The target is the bacterial mini-circle protein.

Target sequence: MSLHTADERSVLEGLLDVQRAEIALLLDEVDDTEARTRLVPSATTVLGLVKHAVFVERVWFHSRVAGVPRERLGLPAAPADSFVLTNDDTIASVRADFDEACDISRAVAAAHDLDETWPWHDGPVSLRYVYAHMIAELARHAGHGDILVEQLLARRRQGVK

Starting minibinder: MKDYEVEELGAILADLLEKGEITPEEAYELFAEKYGKGNPEAAEYFIAVHRRAREILRERRRR

Folding the sequences together gives this model.
Amino acid sequence: MSLHTADERSVLEGLLDVQRAEIALLLDEVDDTEARTRLVPSATTVLGLVKHAVFVERVWFHSRVAGVPRERLGLPAAPADSFVLTNDDTIASVRADFDEACDISRAVAAAHDLDETWPWHDGPVSLRYVYAHMIAELARHAGHGDILVEQLLARRRQGVK
Amino acid sequence: MKDYEVEELGAILADLLEKGEITPEEAYELFAEKYGKGNPEAAEYFIAVHRRAREILRERRRR
């Protein structure tokens, strides 16, 4: 059945999976050096965007929905720190972490109804909201990544280090 | 969950995933049934076991 006429849950899951695919595709066009290159005043890099996507999957689905404490997931305290790369972060390792996080997110979310809620500082959030938030979050960052990749490919064509 | 349990269940899950005999969703449901629905530890154990299963499958593909 086409996503365009599917039920609400299938639409939310399908659109999130589209954004997940767009995030992962960012890593297909660049090498490890390019993925770590800063092209903007912020610390944002292509690899950092994907690493941040791992963090957001773990926070919303693994911790908030499934209840795993953040410290058991190895998450930094501040969201901005989720973009920080270590020497061990590569395209291969971050891609594997992202694929794993998405698989786990799908598995844990499947056990809950869209109307089920969890505590949050501004009142409870539903699984429906979690899907909508994750779609928006990943789409925004995929867009950031698309522009960075475009710039990296232009630099490559011009022989810039 | 103890390290030897993660290793054992990870190997079992790796085999089942490779053969297409289980999905990650079905596997998580079994953990939830065993450890209690709504128990955060069920998810934590599933994550550890699933991670180990993925490591095993990656090791098999390199051979």
């Amino acid at each position: 059945m086409s996503l365009h006429t599917a039920d609400e849950r299938s639409v939310l899951e399908g659109l999130l999976d589209v954004q997940r695919a767009e995030i992962a595709l960012l890593l297909d066009e660049v090498d490890d050096t390019e993925a770590r290159t800063r092209l903007v005043p912020s610390a944002t890099t292509v690899l950092g965007l994907v690493k941040h996507a791992v963090f957001v999957e773990r926070v919303w689905f693994h911790s908030r929905v499934a209840g795993v404490p953040r410290e058991r997931l190895g998450l930094p305290a501040a969201p901005a720190d989720s973009f920080v790369l270590t020497n061990d972060d590569t395209i291969a390792s971050v891609r594997a972490d992202f694929d794993e996080a998405c698989d786990i997110s799908r598995a844990v979310a499947a056990a809950h109804d869209l109307d089920e809620t969890w505590p949050w500082h501004d009142g409870p959030v539903s699984l429906r909201y979690v899907y909508a938030h994750m779609i928006a979050e990943l789409a925004r960052h995929a867009g950031h990544g698309d522009i960075l990749v475009e710039q990296l490919l232009a630099r490559r064509r011009q022989g810039v280090k | 969950m103890k390290d030897y349990e993660v290793e054992e269940l990870g190997a079992i899950l790796a085999d089942l995933l490779e053969k297409g005999e289980i999905t990650p969703e079905e596997a998580y449901e079994l953990f939830a049934e065993k450890y209690g629905k709504g128990n955060p530890e069920a998810a934590e154990y599933f994550i550890a076991v699933h991670r180990r299963a993925r490591e095993i499958l990656r090791e098999r593909r390199r051979r």

Every structure and outcome here is a computed prediction, with none measured in an experiment.

What happens when the binder takes Tyr28 to Lys, His50 to Leu and Arg51 to Glu? The variant ranks far lower than the starting design, which remains the running best. Originally, Tyr28 lies against target Ala107, Val108 and Ala111, His50 meets target Asp103 and Ile104, and Arg51 forms a salt bridge with target Glu100. The variant cannot be placed reliably, but lost aromatic packing and a negative charge facing Glu100 are plausible costs.

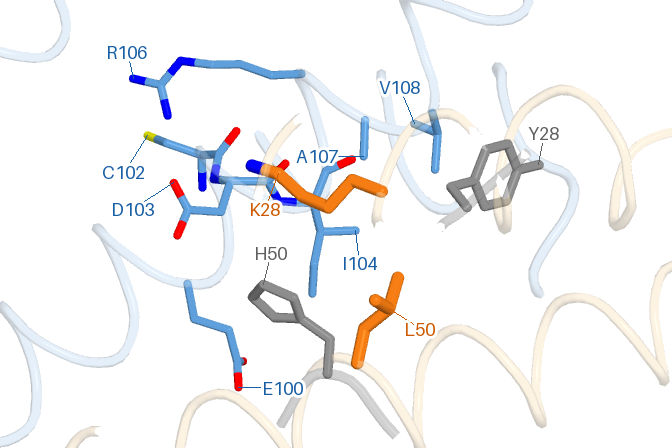
Tyr28 to Lys and His50 to Leu are overlaid near target Asp103, Ile104 and Ala107, with old side chains gray, new ones orange and target residues blue. Dashes in these pictures mark polar contacts in a single prediction; the description keeps to bonds found in a majority of the models.

How do Tyr28 to Phe, His50 to Arg and Arg51 to Asn fare? They come out far behind in the prediction, with no dependable binding geometry. Phe keeps an aromatic ring, but Asn cannot form the salt bridge to target Glu100, and Arg may fit poorly against target Ile104.

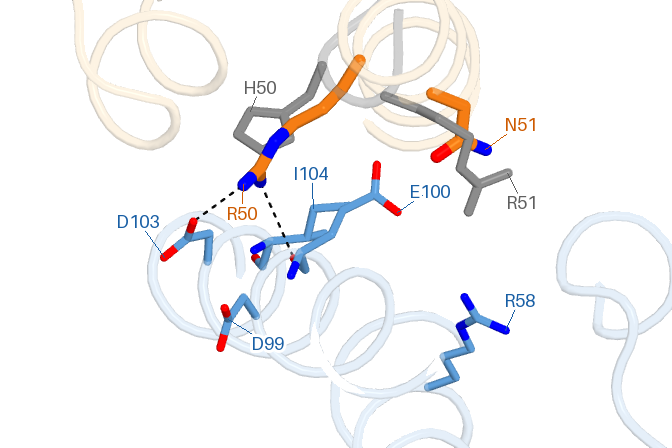
His50 to Arg and Arg51 to Asn appear beside target Glu100, Asp103 and Ile104.

What about Pro24 to Glu, Tyr28 to Arg and His50 to Leu? This set is predicted to impair binding greatly. Binder Pro24 only grazes target Ala107, whereas Tyr28 covers a nonpolar patch that probably suits a ring better than charged Arg. The new contacts are too uncertain to confirm this.

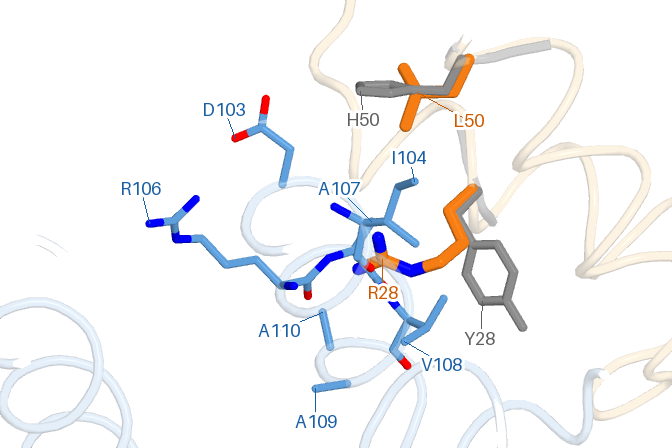
Tyr28 to Arg and His50 to Leu are overlaid near target Ile104, Ala107 and Val108.

Where do Pro40 to Tyr, Glu44 to Asp and Arg51 to Asn leave the design? It ranks lower, and its position on the target becomes uncertain. In the running best, Pro40 rests on target Gly67, while Glu44 touches target Val68 and pairs with target Arg72. Shorter Asp may struggle to reach that arginine, and Asn removes the charge facing target Glu100.

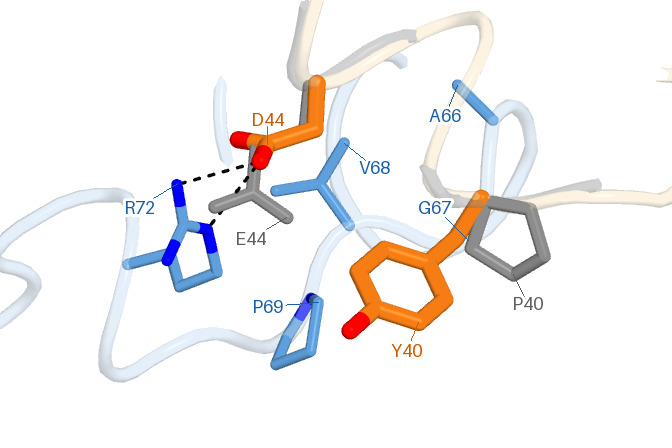
Pro40 to Tyr and Glu44 to Asp are shown with target Gly67, Val68 and Arg72.

What follows from Tyr28 to Arg, Glu44 to Asp and Arg51 to Lys? The substitutions are predicted to destabilize the complex severely, and no reliable arrangement emerges. The charges facing target Arg72 and Glu100 are preserved, so shorter reach or the loss of the binder's Tyr28 ring may be responsible.

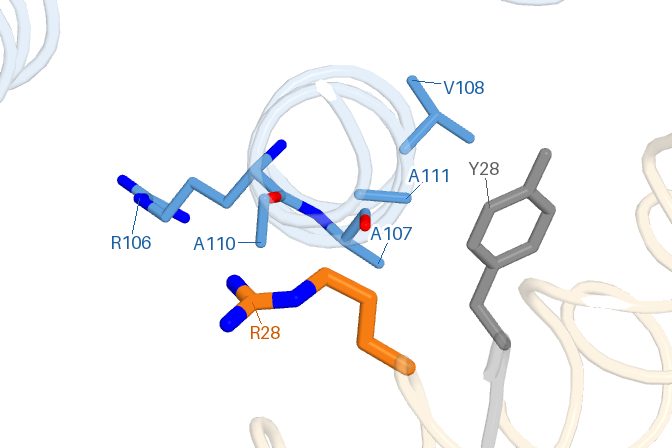
Tyr28 to Arg is overlaid beside target Ala107, Val108 and Ala111.

How does Tyr28 to Arg do alongside His50 to Leu and Arg51 to Glu? The variant ranks far lower, without a trustworthy placement. It differs from the first variant only in having Arg instead of Lys at binder position 28. Both offer a charge to the target's nonpolar patch and an acid to its Glu100, so they may share the same mismatches.

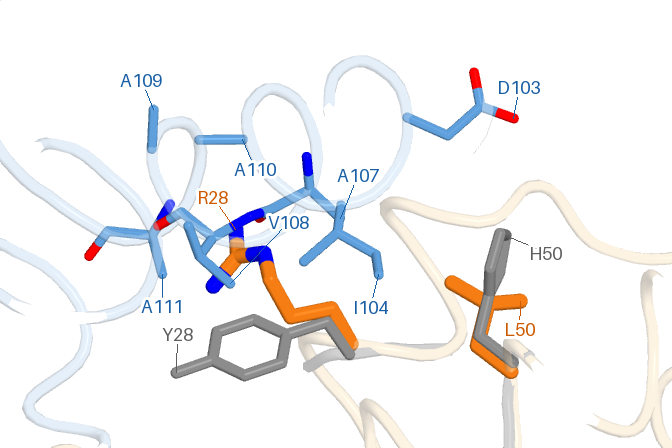
Tyr28 to Arg and His50 to Leu are overlaid near target Asp103, Ile104 and Ala111.

What is the effect of Ile47 to Asn, Arg51 to Lys and Arg54 to Gln? Binding is predicted to be greatly impaired. Binder Ile47 sits against target His62 and Ile104, and binder Arg54 forms a salt bridge with target Asp103. The new geometry is unresolved, though polar Asn would probably replace Ile's hydrophobic contact poorly.

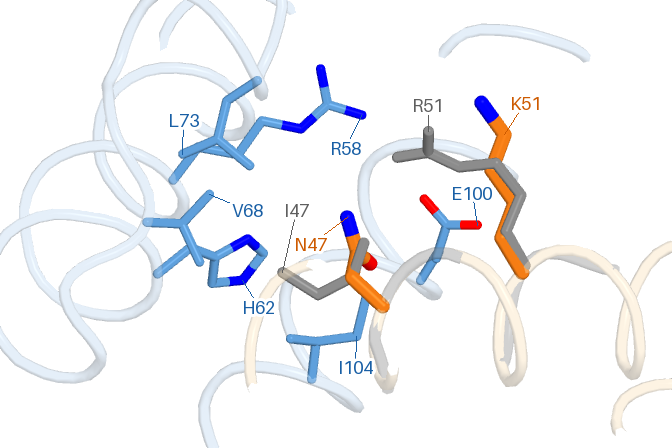
Ile47 to Asn and Arg51 to Lys are overlaid among target His62, Glu100 and Ile104.

How do Glu29 to Gln, Tyr45 to Asp and His50 to Tyr compare? They come out far ahead in the prediction, and all three enter the running best. Tyr50 keeps histidine's contacts with target Asp103 and Ile104 and adds a hydrogen bond to Asp103. Binder position 29 now brushes target Ala111, while position 45 has no lasting target contact before or after. Tyrosine's longer reach and hydroxyl offer the likeliest explanation, although no variant isolates that substitution.

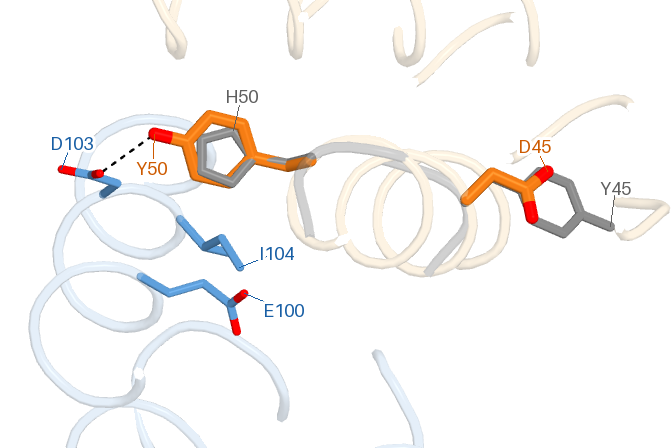
His50 to Tyr and Tyr45 to Asp are shown with target Glu100, Asp103 and Ile104.

What do Tyr4 to Glu, Arg54 to Ser and Glu55 to Lys do? They are predicted to improve binding and are carried forward into the running best. Ser54 gives up the salt bridge to target Asp103 and contact with target Asp99, but still touches target Glu100. Meanwhile, the binder's Arg58 gains a salt bridge to Glu100 and contact with target Ala96, and binder Ile47 reaches target Leu73. A smaller residue may make room for this adjustment. Binder positions 4 and 55 make no steady target contact, though they could contribute indirectly.

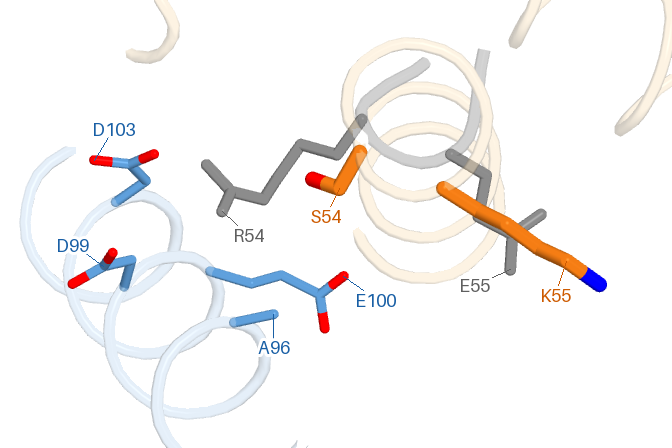
Arg54 to Ser and Glu55 to Lys appear with target Ala96, Asp99, Glu100 and Asp103.

What happens with Tyr28 to Phe, Glu44 to Gln and Arg51 to Thr? The variant ranks lower than the new running best. Phe28 retains the contacts with target Ala107, Val108 and Ala111. Gln44 and Thr51 form hydrogen bonds to target Arg72 and Glu100, respectively, in place of salt bridges, suggesting that these sites prefer oppositely charged partners.

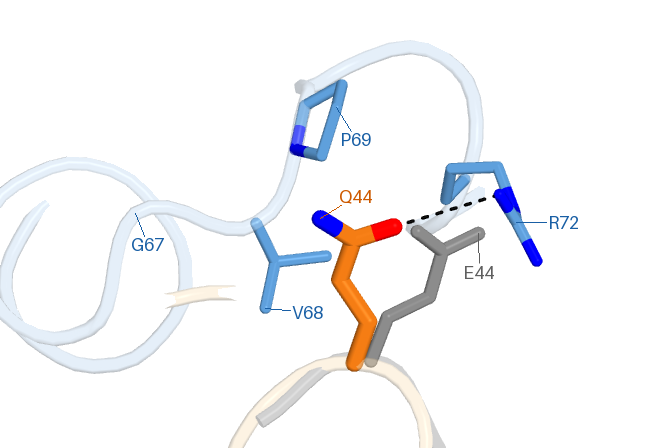
Glu44 to Gln is shown beside target Val68, Pro69 and Arg72.

How does the binder respond to Asp15 to Ala, Pro24 to Glu and Tyr28 to Trp? It falls far behind in the prediction and has no clear placement. Binder Asp15 has no regular target contact to lose. Trp may be too bulky for the patch around target Ala107, or the new Glu24 may be repelled by nearby target Asp103.

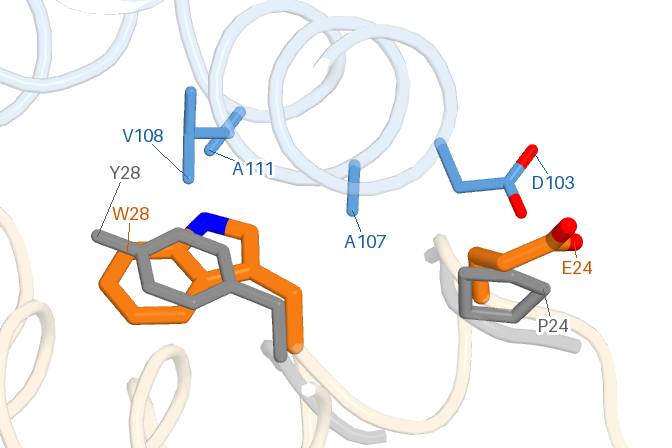
Tyr28 to Trp and Pro24 to Glu appear near target Asp103, Ala107 and Val108.

What comes of Glu25 to Leu, Arg51 to Tyr and Ser54 to Asn? Together they are predicted to destabilize the complex greatly. Leu25 keeps contact with target Ala107 but loses Ala110. Tyr51 lies against target Glu100 and Ile104 without a salt bridge, and Asn54 gains a hydrogen bond to Glu100. Binder Tyr28 and Arg58 also lose target Ala111 and Ala96, respectively, so the scattered losses seem to outweigh the gains.

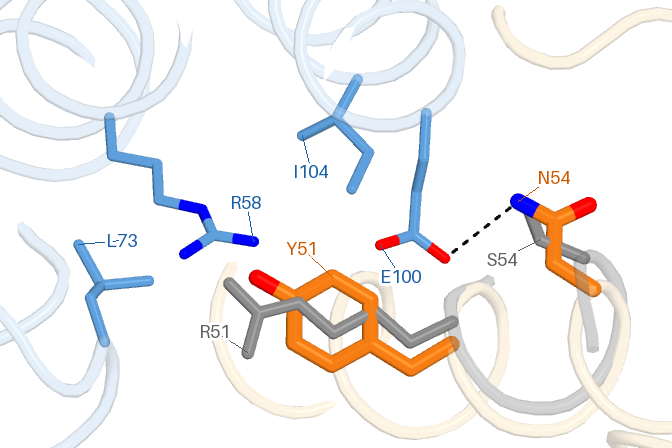
Arg51 to Tyr and Ser54 to Asn are drawn with target Arg58, Glu100 and Ile104.

Where does a variant with Glu44 to Asp, Tyr50 to Arg and Arg51 to Tyr land? It ranks far lower, and its contacts cannot be assigned reliably. Arg50 could in principle pair with target Asp103, but it lacks the ring that lies across target Glu100, Asp103 and Ile104. Both accompanying substitutions also alter residues that form salt bridges.

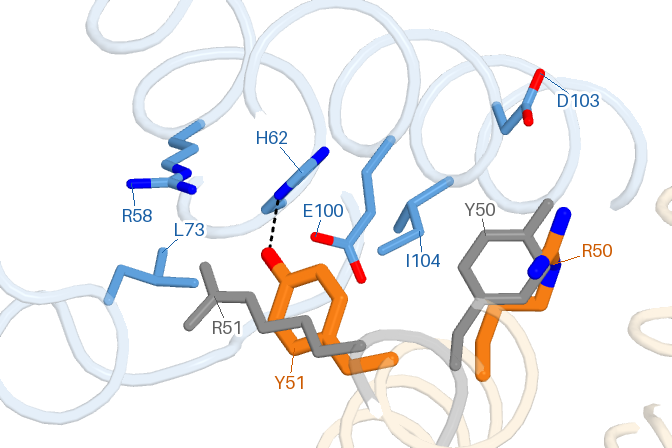
Arg51 to Tyr and Tyr50 to Arg appear beside target Glu100, Asp103 and Ile104.

What about Glu25 to Trp, Tyr50 to Lys and Arg51 to Trp? These are predicted to impair binding severely, leaving the geometry uncertain. Lys removes the ring beside target Ile104, and Trp51 cannot match the charge of target Glu100. Added bulk apparently does not compensate.

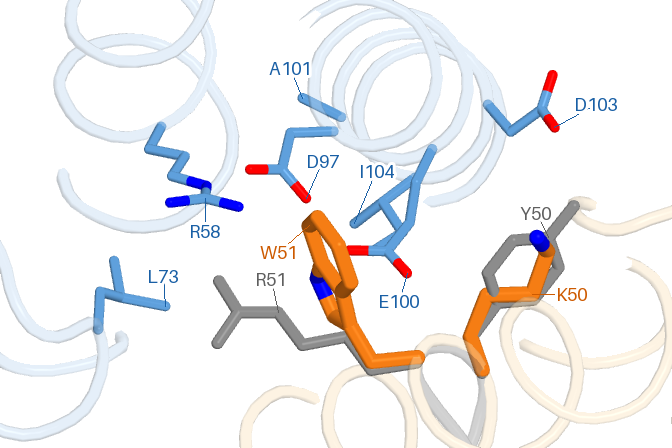
Arg51 to Trp and Tyr50 to Lys are overlaid near target Glu100, Asp103 and Ile104.

How do Glu25 to Pro, Ala43 to Glu and Glu44 to Tyr fare? The variant ranks about level, so the running best stays unchanged. Pro25 still meets target Ala107 and Ala110, Glu43 meets target Ala66, and Tyr44 meets target Val68 and Arg72. Binder Glu41 takes over the salt bridge to Arg72, which may cushion the change. New contacts from binder Pro24 may likewise offset some lost by binder Tyr28, Phe46 and Tyr50.

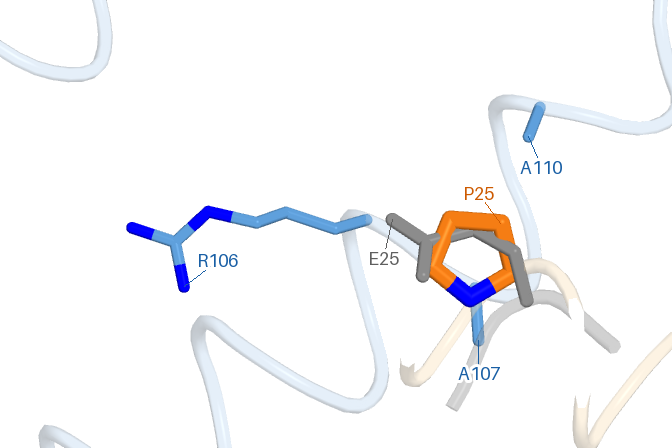
Glu25 to Pro is shown with target Arg106, Ala107 and Ala110.

What results from Ala43 to Pro, Phe46 to Trp and Ile47 to Leu? The variant comes out far behind in the prediction and sits differently on the target. Binder position 46 leaves target Ile104 and Ala107 for Val68 and a hydrogen bond to the Ala66 backbone. Pro43 moves from target Ala66 to Val68 and Arg72, and Leu47 trades target Leu73 for Val68. Altered side-chain shapes, or proline within a helix, may upset the original fit.

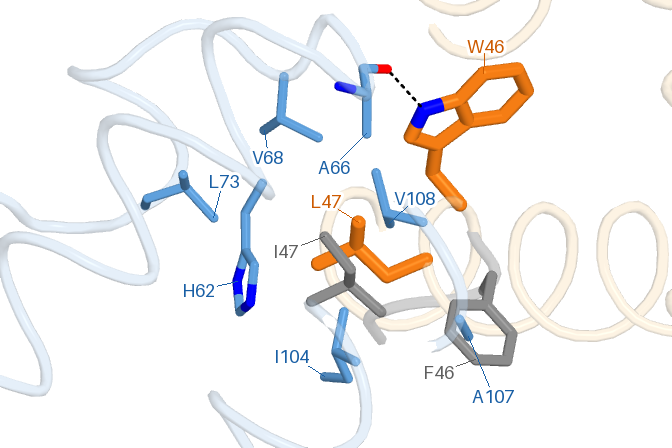
Ile47 to Leu and Phe46 to Trp appear among target His62, Ala66, Val68 and Ile104.

What is the effect of Thr23 to Ser, Ala32 to Leu and Ile47 to Arg? The design ranks far lower and adopts another orientation. Arg47 lies against target Arg106 and Ala107, away from the His62, Leu73 and Ile104 site that holds Ile. That largely hydrophobic site probably accommodates a long, charged residue poorly. Binder Ser23 now skims target Val68 and Arg72, while binder position 32 still has no steady contact.

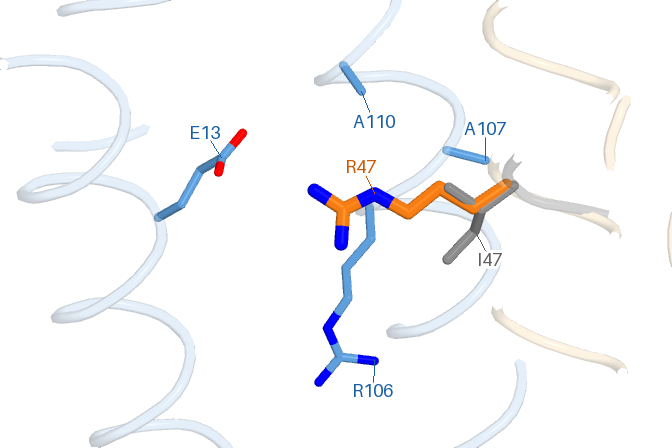
Ile47 to Arg is shown in an overlay with target Arg106, Ala107 and Ala110.

How do Pro24 to Tyr, Ala43 to Val and Arg51 to Lys compare? They are predicted to destabilize the complex greatly, with no dependable placement. Val may crowd target Ala66, Tyr adds bulk near target Asp103 and Ala107, and Lys may reach target Glu100 less well. The contacts cannot distinguish these possibilities.

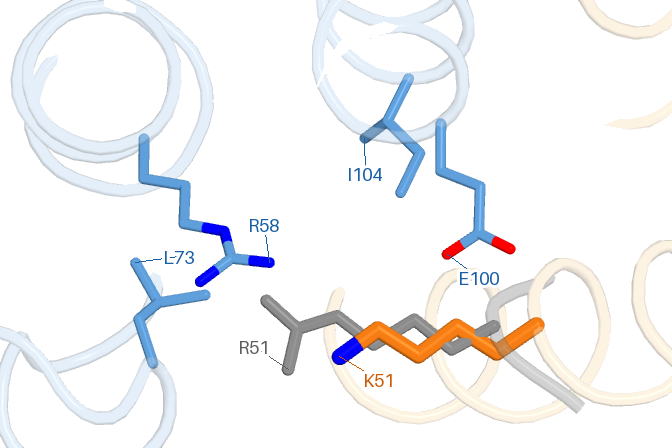
Arg51 to Lys is drawn with target Arg58, Leu73, Glu100 and Ile104.

What happens with Ala43 to Val, Phe46 to Leu and Ile47 to Gln? The variant ranks far lower, and its arrangement is unresolved. Leu removes the ring against target Ile104 and Ala107, while Gln brings a polar group toward target Leu73 and Ile104. Both plausibly erode the hydrophobic center of the interface.

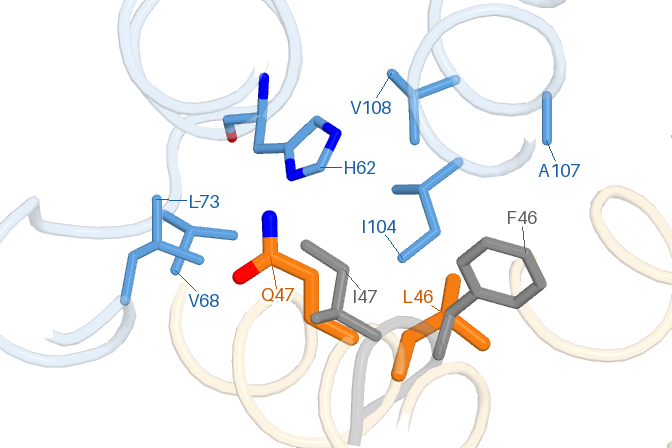
Ile47 to Gln and Phe46 to Leu are overlaid near target His62, Leu73, Ile104 and Ala107.

The best design overall ranks far higher than the start and has a confidently predicted interface. It carries Tyr4 to Glu, Glu29 to Gln, Tyr45 to Asp, His50 to Tyr, Arg54 to Ser and Glu55 to Lys.

Final minibinder: MKDEEVEELGAILADLLEKGEITPEEAYQLFAEKYGKGNPEAAEDFIAVYRRASKILRERRRR

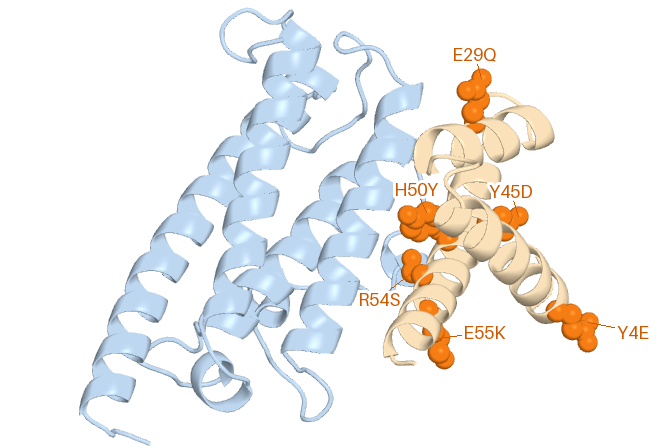
The whole complex shows the target in pale blue and the binder in pale orange, with side chains that differ from the start as orange spheres.

Because substitutions come in groups, preferences at single positions are inferences. The predictions favor a hydrophobic center, with binder Phe46 and Ile47 around target Ile104, and binder Tyr28 across target Ala107, Val108 and Ala111. At binder position 50 they favor Tyr, which combines ring packing with a hydrogen bond to target Asp103.

Around that center, they favor complementary charges: a binder acid for target Arg72, supplied by Glu44 or perhaps Glu41, and binder Arg51 and Arg58 for target Glu100, with a small Ser54 between them. Binder positions 25, 43 and 44 tolerate some change. The predictions argue against combinations that put positive charge or Trp at binder position 28, make position 47 polar, reshape Phe46, remove the ring at position 50 or replace Arg51.